# Fitting a nanobody to a Pseudomonas DUF2511 protein

How does a binder grip a surface that is oily in one place and polar in the next? Our target, a DUF2511 domain-containing protein from Pseudomonas sp. 57B-090624, poses that problem. Its site mixes hydrophobic side chains with serines, charged groups and exposed backbone, and covering a polar group usually costs energy unless something replaces its hydrogen bonds to water.

Target sequence: MCSGGEEGSTPQGQAVSQSEYGEKWPFTVAQGSVRCEGASWVVFEADGVAYAVNGSARTVAKTYGWAEIDPIWRDDPAAQGTGTTWKVSVSPIIERGLKLCVQ

Starting nanobody: QVQLQESGGGLVQAGGSLRLSCAASGSTDSIFAMGWYRQAPGKEREFVAAINWNGKTHYADSVKGRFTISRDNAKNTVYLQMNSLKPEDTAVYYCAVTTFDIDDKDYWGQGTQVTVSS

Predicted starting complex, target first:
């Protein structure tokens, strides 16, 4: 069913998962959904919590009740031993969400 | 890298109008959306209006019917026409750009002050 064919519901996100993205999956949870709100706000939802993913979404997150991704944001194993913790890039999820903004 | 230059702010009486402009330069082919946010002293920065690359517009409820966002056909400049201004519209207005780039940061202007006196 196309996303535009549902009556009486708001636009839904798209399911995304660790199995789909493999090593590029940026979150510690195994699956969720990604959606676009407004013109360019990318939101990821898992376990009943909505997270602001890109910079524009984070700017308004307090107003819309979106959490920061930090608690579910995977550490990059390539940064091990450097004295710092680097995170796996969220860019694949941002790209996915921005495509939904123009559907 | 996108650089933003805002203009058009100022002091205006309640009921008046102002037109804000935001010119983008640099890597403008990467722009996904442009918009306006505002921040009054002691308040969170709030969304005002935005237009994405295919021309679709979005507005905060507090400005619908009074503000209009528009875009130059060259896609380098957006405008915010602000009509029927109220004292509660007083704020610093920031232009912001979301890009297609994988960087998780947006680009922001330095802001332009809008002051609406009663």
């Amino acid at each position: 069913m196309c996303s535009g064919g549902e009556e009486g519901s708001t636009p839904q996100g798209q399911a995304v998962s660790q199995s789909e993205y493999g090593e590029k999956w940026p979150f510690t949870v195994a699956q969720g959904s990604v959606r676009c709100e407004g013109a360019s706000w990318v939101v990821f939802e898992a376990d009943g919590v909505a997270y602001a993913v890109n910079g524009s979404a984070r700017t308004v997150a307090k107003t819309y009740g979106w959490a920061e991704i930090d608690p579910i944001w995977r550490d990059d194993p390539a940064a091990q031993g450097t004295g710092t913790t680097w995170k796996v890039s969220v860019s694949p999820i941002i790209e996915r969400g921005l495509k939904l903004c123009v559907q | 890298q996108v650089q933003l230059q805002e203009s058009g702010g100022g002091l205006v009486q309640a009921g008046g109008s102002l037109r804000l402009s935001c010119a983008a330069s640099g890597s403008t082919d990467s722009i996904f959306a442009m918009g306006w946010y505002r921040q009054a002293p002691g308040k969170e920065r709030e969304f005002v209006a935005a237009i994405n690359w295919n021309g679709k517009t979005h507005y905060a409820d507090s400005v619908k019917g009074r503000f209009t966002i528009s875009r130059d056909n060259a896609k380098n400049t957006v405008y915010l026409q602000m009509n029927s201004l109220k004292p509660e519209d007083t704020a610093v207005y920031y232009c912001a750009v979301t890009t297609f780039d994988i960087d998780d940061k947006d680009y922001w202007g330095q802001g332009t002050q809008v002051t609406v006196s009663s």

All structures here are computer models, and each effect on binding is predicted from them rather than measured. Residues are numbered sequentially along each chain, not by an antibody scheme. Every swap is in the nanobody, and each mutant is compared with the template, the best design so far.

## CDR1 and its neighboring loops

Problem: What happens with Phe32Tyr/Ile102Leu, in CDR1 and CDR3?

Solution: The pair is predicted to impair binding. In the template, Phe32 rests against the target's Ser40, Leu98, Cys101 and Val102, a mostly hydrophobic patch, while Ile102 meets the target's Ser91. The mutant cannot be placed reliably, so its contacts offer no explanation.

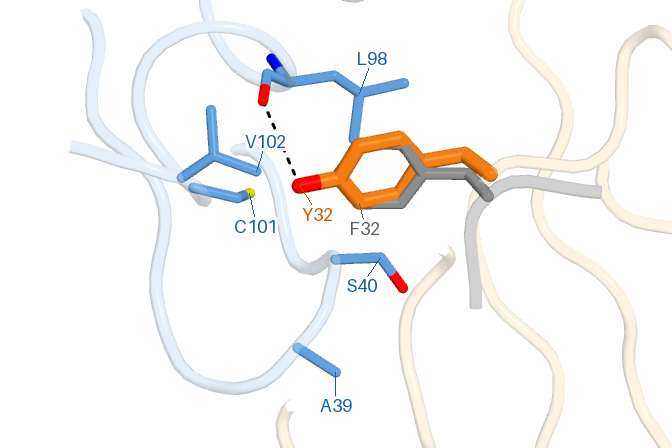
Phe32Tyr near the target's Ser40, Leu98, Cys101 and Val102, with the old side chain gray, the new one orange and target residues blue. Only one of the repeated predictions is pictured each time, with dashes for its possible hydrogen bonds; the discussion ignores those that don't recur across predictions.

Problem: How does Asn52Gln/Asp106Pro, in CDR2 and CDR3, fare?

Solution: It is predicted to improve binding and becomes the template. Asn52 only grazes the target, whereas the longer Gln52 hydrogen-bonds to the backbone of target Ala39 and Cys101. Pro106 stays against target Gly55 but gives up the aspartate's hydrogen bond to target Ser56. Trp53 also leaves target Val102, and Asp104 loses its salt bridge to target Arg58. The new backbone bonds may outweigh these losses, though neither swap is tested alone.

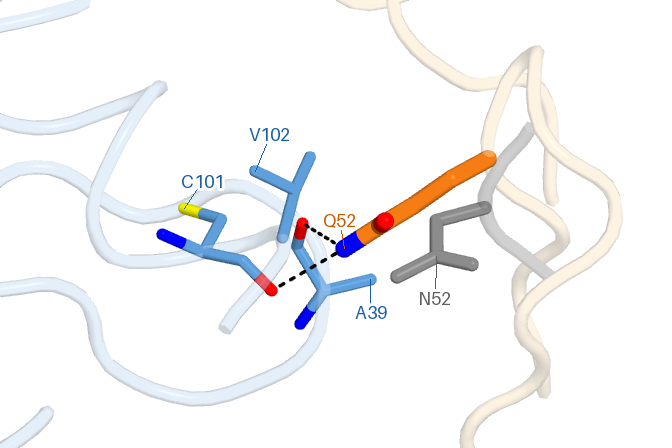
Asn52Gln beside the target's Ala39, Cys101 and Val102.

Problem: What about Phe32Tyr/Asn54Leu, in CDR1 and CDR2?

Solution: This mutant is predicted to be very harmful. Tyr32 keeps the phenylalanine's contacts and adds a hydrogen bond to the backbone of target Leu98. Leu54, like the asparagine, only brushes target Val102. Thr98 loses a hydrogen bond to target Ser56, but the contacts hardly explain so large a drop.

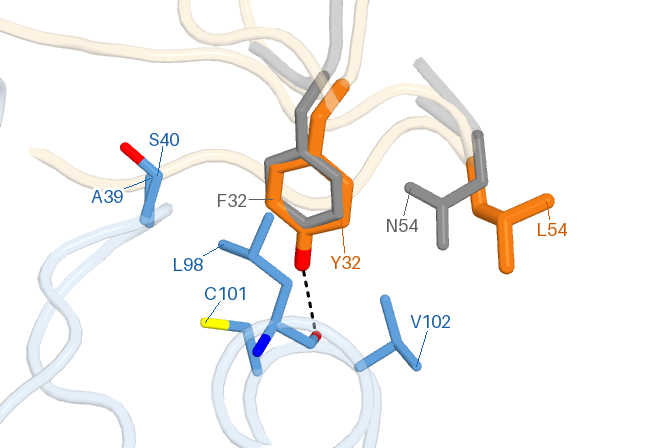
Phe32Tyr/Asn54Leu near the target's Leu98, Cys101 and Val102.

Problem: Does Phe32Asn/Asp104Val, in CDR1 and CDR3, suit the site?

Solution: Binding is predicted to be severely impaired, and no trustworthy pose emerges. A small amide probably covers the hydrophobic patch poorly. Asp104 bonds to target Arg58 through its backbone, which valine could also do, but its negative charge is gone. Either swap could contribute.

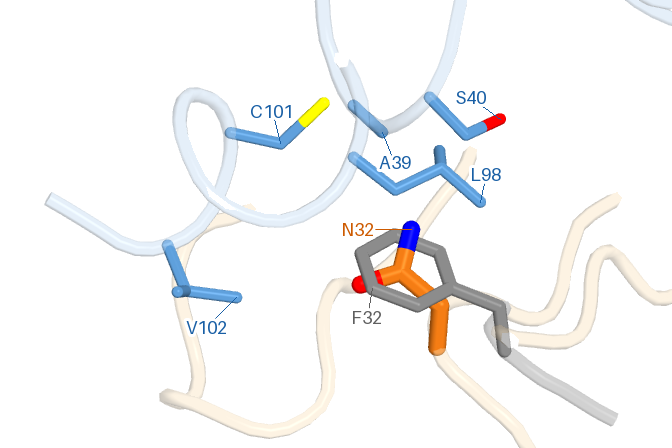
Phe32Asn near the target's Ser40, Leu98, Cys101 and Val102.

## CDR3 and the edge of CDR2

Problem: What does the CDR3 pair Phe100Asn/Pro106Gln do?

Solution: It is predicted to be harmless, with no real gain, so the template stays. Phe100 only skims the target's Ile94 and Leu98, and Asn100 still skims Leu98. Gln106 lies against target Ser56 instead of Gly55. The hydrogen bonds from Thr98 to target Ser56 and from Asp104 to target Arg58 disappear, suggesting that this edge has some slack.

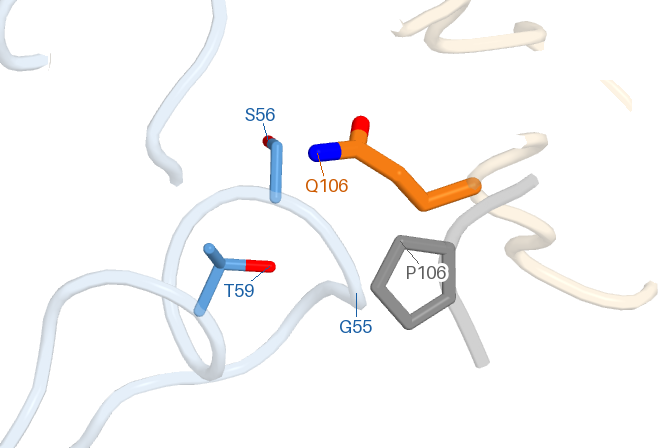
Pro106Gln beside the target's Gly55, Ser56 and Thr59.

Problem: How does the template respond to Phe32Tyr/Asp104Thr?

Solution: The swaps are predicted to be strongly harmful. With no dependable model of the complex, we cannot tell what becomes of the ring's contacts or the backbone bond from position 104 to target Arg58. The added hydroxyl and the lost charge are both suspects.

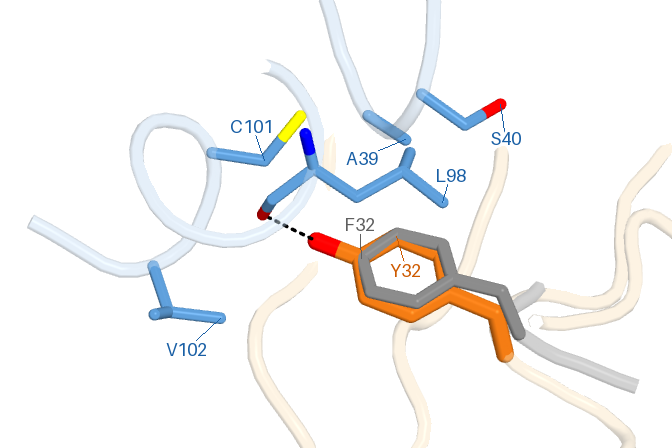
Phe32Tyr with the target's Ala39, Ser40, Leu98, Cys101 and Val102.

Problem: What is the effect of Thr98His alone, in CDR3?

Solution: Histidine is predicted to impair binding. Thr98 nestles against the target's Ser40 and Ser56 and hydrogen-bonds to both, while His98 merely touches Ser56. A compact hydroxyl side chain seems to fit between these serines in a way that a larger ring cannot.

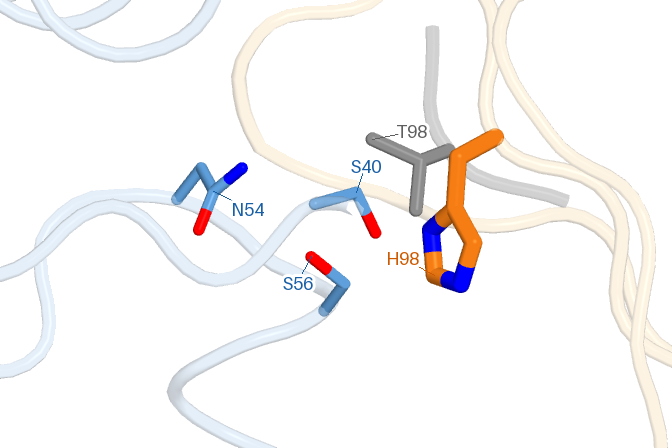
Thr98His beside the target's Ser40, Asn54 and Ser56.

Problem: Where does His58Ser/Asp103Asn, in CDR2 and CDR3, lead?

Solution: The combination is predicted to impair binding sharply. Ser58 still touches the target's Gly38 and Ala39 but lacks the histidine's hydrogen bond to the Gly38 backbone. Asn103 loses the aspartate's faint contact with the target's Gly55 and Arg58. Shorter reach at 58 and lost charge near an arginine are both plausible causes.

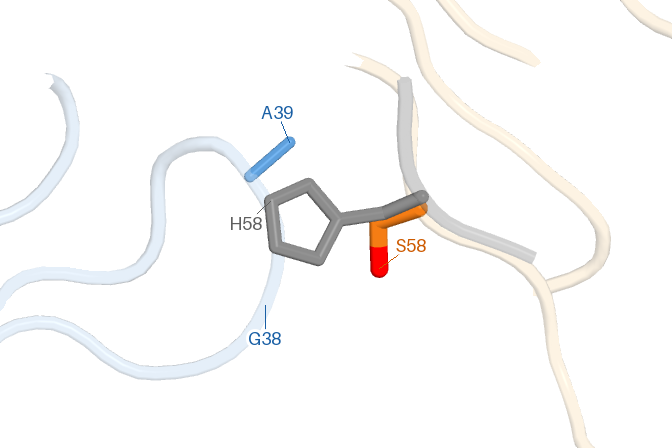
His58Ser beside the target's Gly38 and Ala39.

## The hydrophobic patch and the target's backbone

Problem: How do the tyrosines of Phe32Tyr/Pro106Tyr perform?

Solution: Together they are predicted to be highly harmful. Tyr32 keeps the target's Ser40, Leu98 and Cys101 but loses Val102. Tyr106 adds contact with target Ser56, while His58 loses its bond to target Gly38. The larger rings may shift how the nanobody sits.

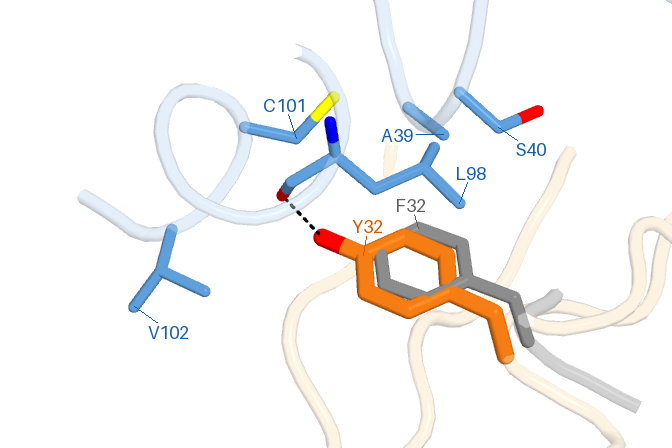
Phe32Tyr beside the target's Ser40, Leu98, Cys101 and Val102.

Problem: What comes of Phe32Ile/Ala50Thr, in CDR1 and CDR2?

Solution: This pair is predicted to impair binding greatly. Of the ring's partners, Ile32 retains only target Leu98. Thr50 sits closer against target Ala39 than alanine does, but the hydrogen bonds from His58 to target Gly38 and from Thr98 to target Ser56 vanish. Hydrophobicity at 32 may be insufficient without the ring's breadth.

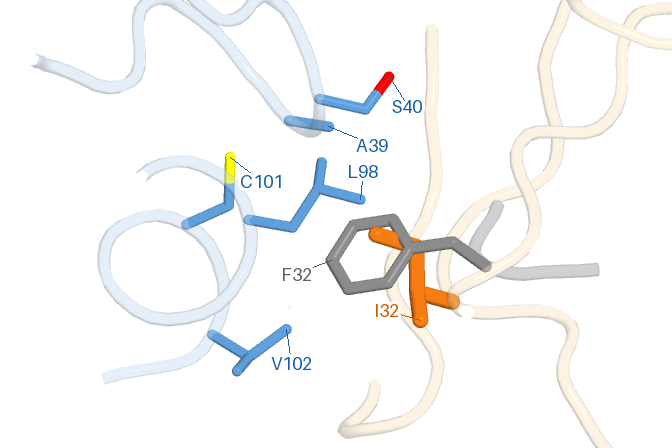
Phe32Ile near the target's Ala39, Ser40, Leu98, Cys101 and Val102.

Problem: What does Ile102Asp do on its own in CDR3?

Solution: It is predicted to be helpful, and the mutant is the new template. Ile102 by now makes only glancing contact with target Ser91. Asp102 instead settles against the target's Asn54 and Gly55, hydrogen-bonding to Asn54, Ser56 and the backbone of Gly55 and Ser56. Its own backbone also pairs with that of target Gly55. These target residues lie at the start of a helix, where free backbone NH groups typically welcome a carboxylate, which likely explains the gain.

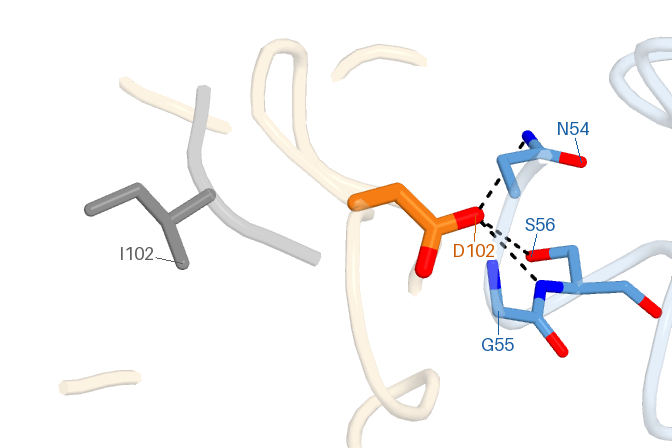
Ile102Asp beside the target's Asn54, Gly55 and Ser56, with the old binder laid onto the new pose.

Problem: How does Phe32Ala/Phe100Tyr compare with this template?

Solution: The mutant is predicted to be harmful. Ala32 has no lasting contact with the target. Tyr100 moves against target Leu98 and Trp53 regains target Val102, but these contacts apparently cannot replace the missing ring.

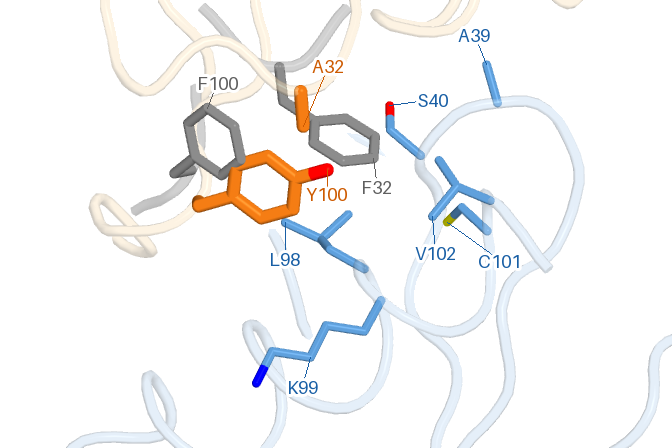
Phe32Ala/Phe100Tyr near the target's Ser40, Leu98, Cys101 and Val102.

## CDR2 and CDR1 around the target's strand and helix

Problem: What follows from Gln52Asn/His58Arg, both in CDR2?

Solution: The pair is predicted to improve binding and is carried forward. Back as asparagine, position 52 keeps the bonds to the backbone of target Ala39 and Cys101 and fits snugly against Ala39, so glutamine's length is unnecessary here. Arg58 trades target Ala39 for Trp41 while keeping Gly38, and arginine's flat, charged tip generally suits an aromatic neighbor. Trp53 and Asn54 close in on target Val102, with Asn54 bonding to its backbone, although Tyr37 loses its hydrogen bond to target Trp41. The loop seems better seated, but the credit is not separable.

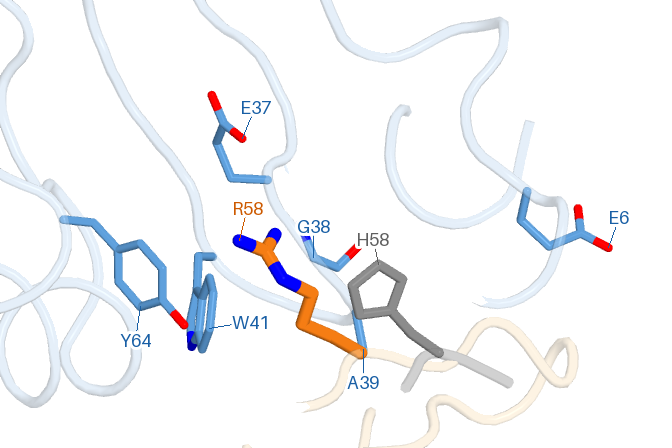
His58Arg near the target's Glu37, Gly38, Ala39, Trp41 and Tyr64.

Problem: What does Phe32Tyr do by itself?

Solution: It is predicted to impair binding severely, and the model finds no convincing placement. The only change is a hydroxyl on the ring that covers the hydrophobic patch. Crowding or the cost of burying a polar group may be responsible. Either fits the earlier Tyr32 mutants, even the one whose hydroxyl could have found a backbone partner.

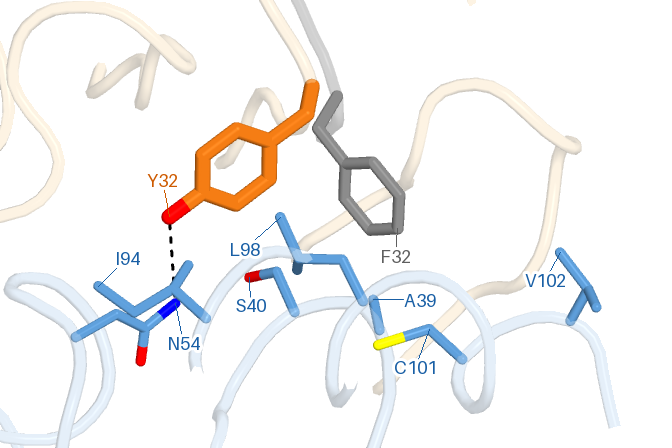
Phe32Tyr among the target's Ser40, Ile94, Leu98, Cys101 and Val102.

Problem: How does Phe32His/Thr98Tyr turn out?

Solution: It is predicted to be very harmful, and the pose is too uncertain to read. Histidine brings polarity to the hydrophobic patch, while tyrosine brings bulk where threonine bonds to the target's Ser40 and Ser56. Both changes may hurt.

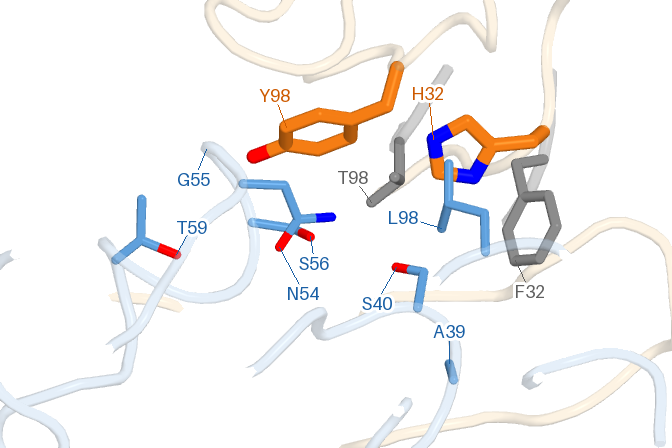
Phe32His/Thr98Tyr near the target's Ser40, Ser56 and Leu98.

Problem: What about Phe32Val/Tyr59Leu, in CDR1 and CDR2?

Solution: These swaps are predicted to impair binding. Val32 reaches only target Leu98, and neither residue at 59 engages the target consistently. Ala33 picks up target Ala39, Phe100 picks up target Leu98, and Asn54 bonds to the backbone of target Gln103, while Thr98 sits less closely against target Ser56.

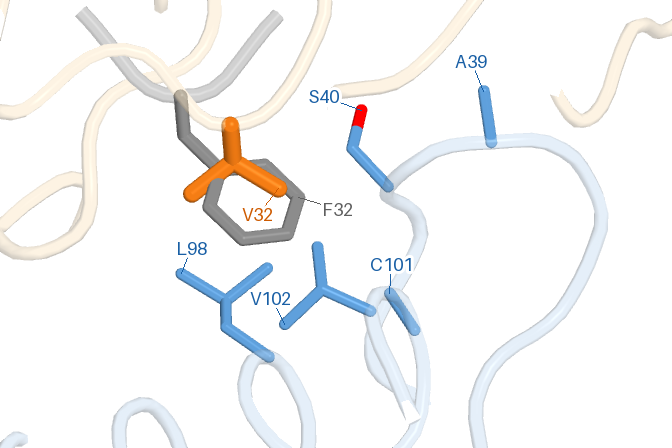
Phe32Val near the target's Ala39, Ser40, Leu98, Cys101 and Val102.

Problem: And Phe32Val with Tyr59 left in place?

Solution: This too is predicted to be harmful, so the valine suffices to explain the previous result. It again touches only target Leu98, and Ala33 and Phe100 make the same new contacts. Thr98 loosens against target Ser56, and Asp102 loses its backbone pairing with target Gly55. Shrinking position 32 appears to disturb CDR3 as well.

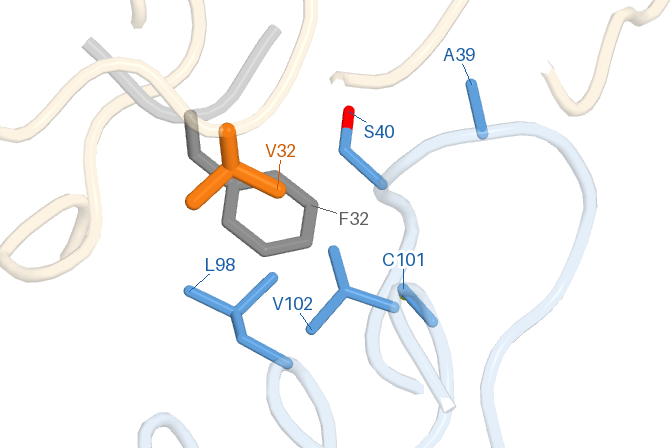
Phe32Val alone, beside the target's Ser40, Leu98, Cys101 and Val102.

Problem: What does Arg58Lys change in CDR2?

Solution: Lysine is predicted to be harmless but no better, and arginine stays. Lys58 keeps the target's Gly38 and Trp41 and also reaches its Tyr64. Either long, positively charged side chain seems to serve.

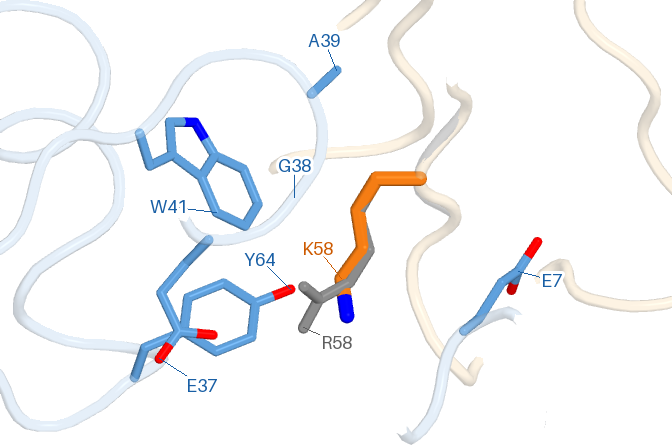
Arg58Lys near the target's Gly38, Trp41 and Tyr64.

## The whole interface

The best design is the template made by Gln52Asn/His58Arg. Its net changes from the start are His58Arg/Ile102Asp/Asp106Pro. It is predicted to bind far better than the starting nanobody, and its interface is modelled with confidence.

Final nanobody: QVQLQESGGGLVQAGGSLRLSCAASGSTDSIFAMGWYRQAPGKEREFVAAINWNGKTRYADSVKGRFTISRDNAKNTVYLQMNSLKPEDTAVYYCAVTTFDDDDKPYWGQGTQVTVSS

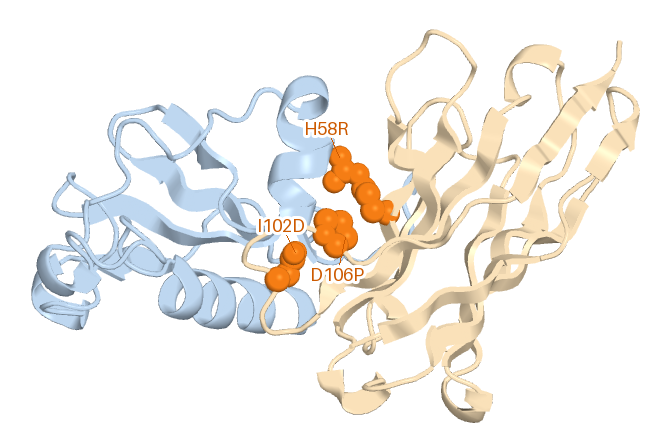
The final complex, with the target pale blue, the binder pale orange and side chains that differ from the start as orange spheres.

What does this target want? The predictions favor phenylalanine at binder position 32, spanning the target's Ser40, Leu98, Cys101 and Val102. In CDR3 they favor a small hydroxyl side chain at 98 for the target's serines, and aspartate at 102 for the helix start around target Gly55 and Ser56. In CDR2 they favor an amide at 52 to meet exposed backbone, and arginine or lysine at 58 beside target Trp41.

The framework supplies further contacts, untested by swaps: Tyr37, Phe47 and Trp108 cover the target's Trp41, Thr59 and Val60, and Glu44 forms a salt bridge with target Lys62. Binder positions 100 and 106 appear more tolerant.

The predictions argue against smaller or more polar residues at 32, even tyrosine, and against rings at 98. Removing the charge of Asp103 or Asp104 also calls for caution, although those swaps appear only alongside others.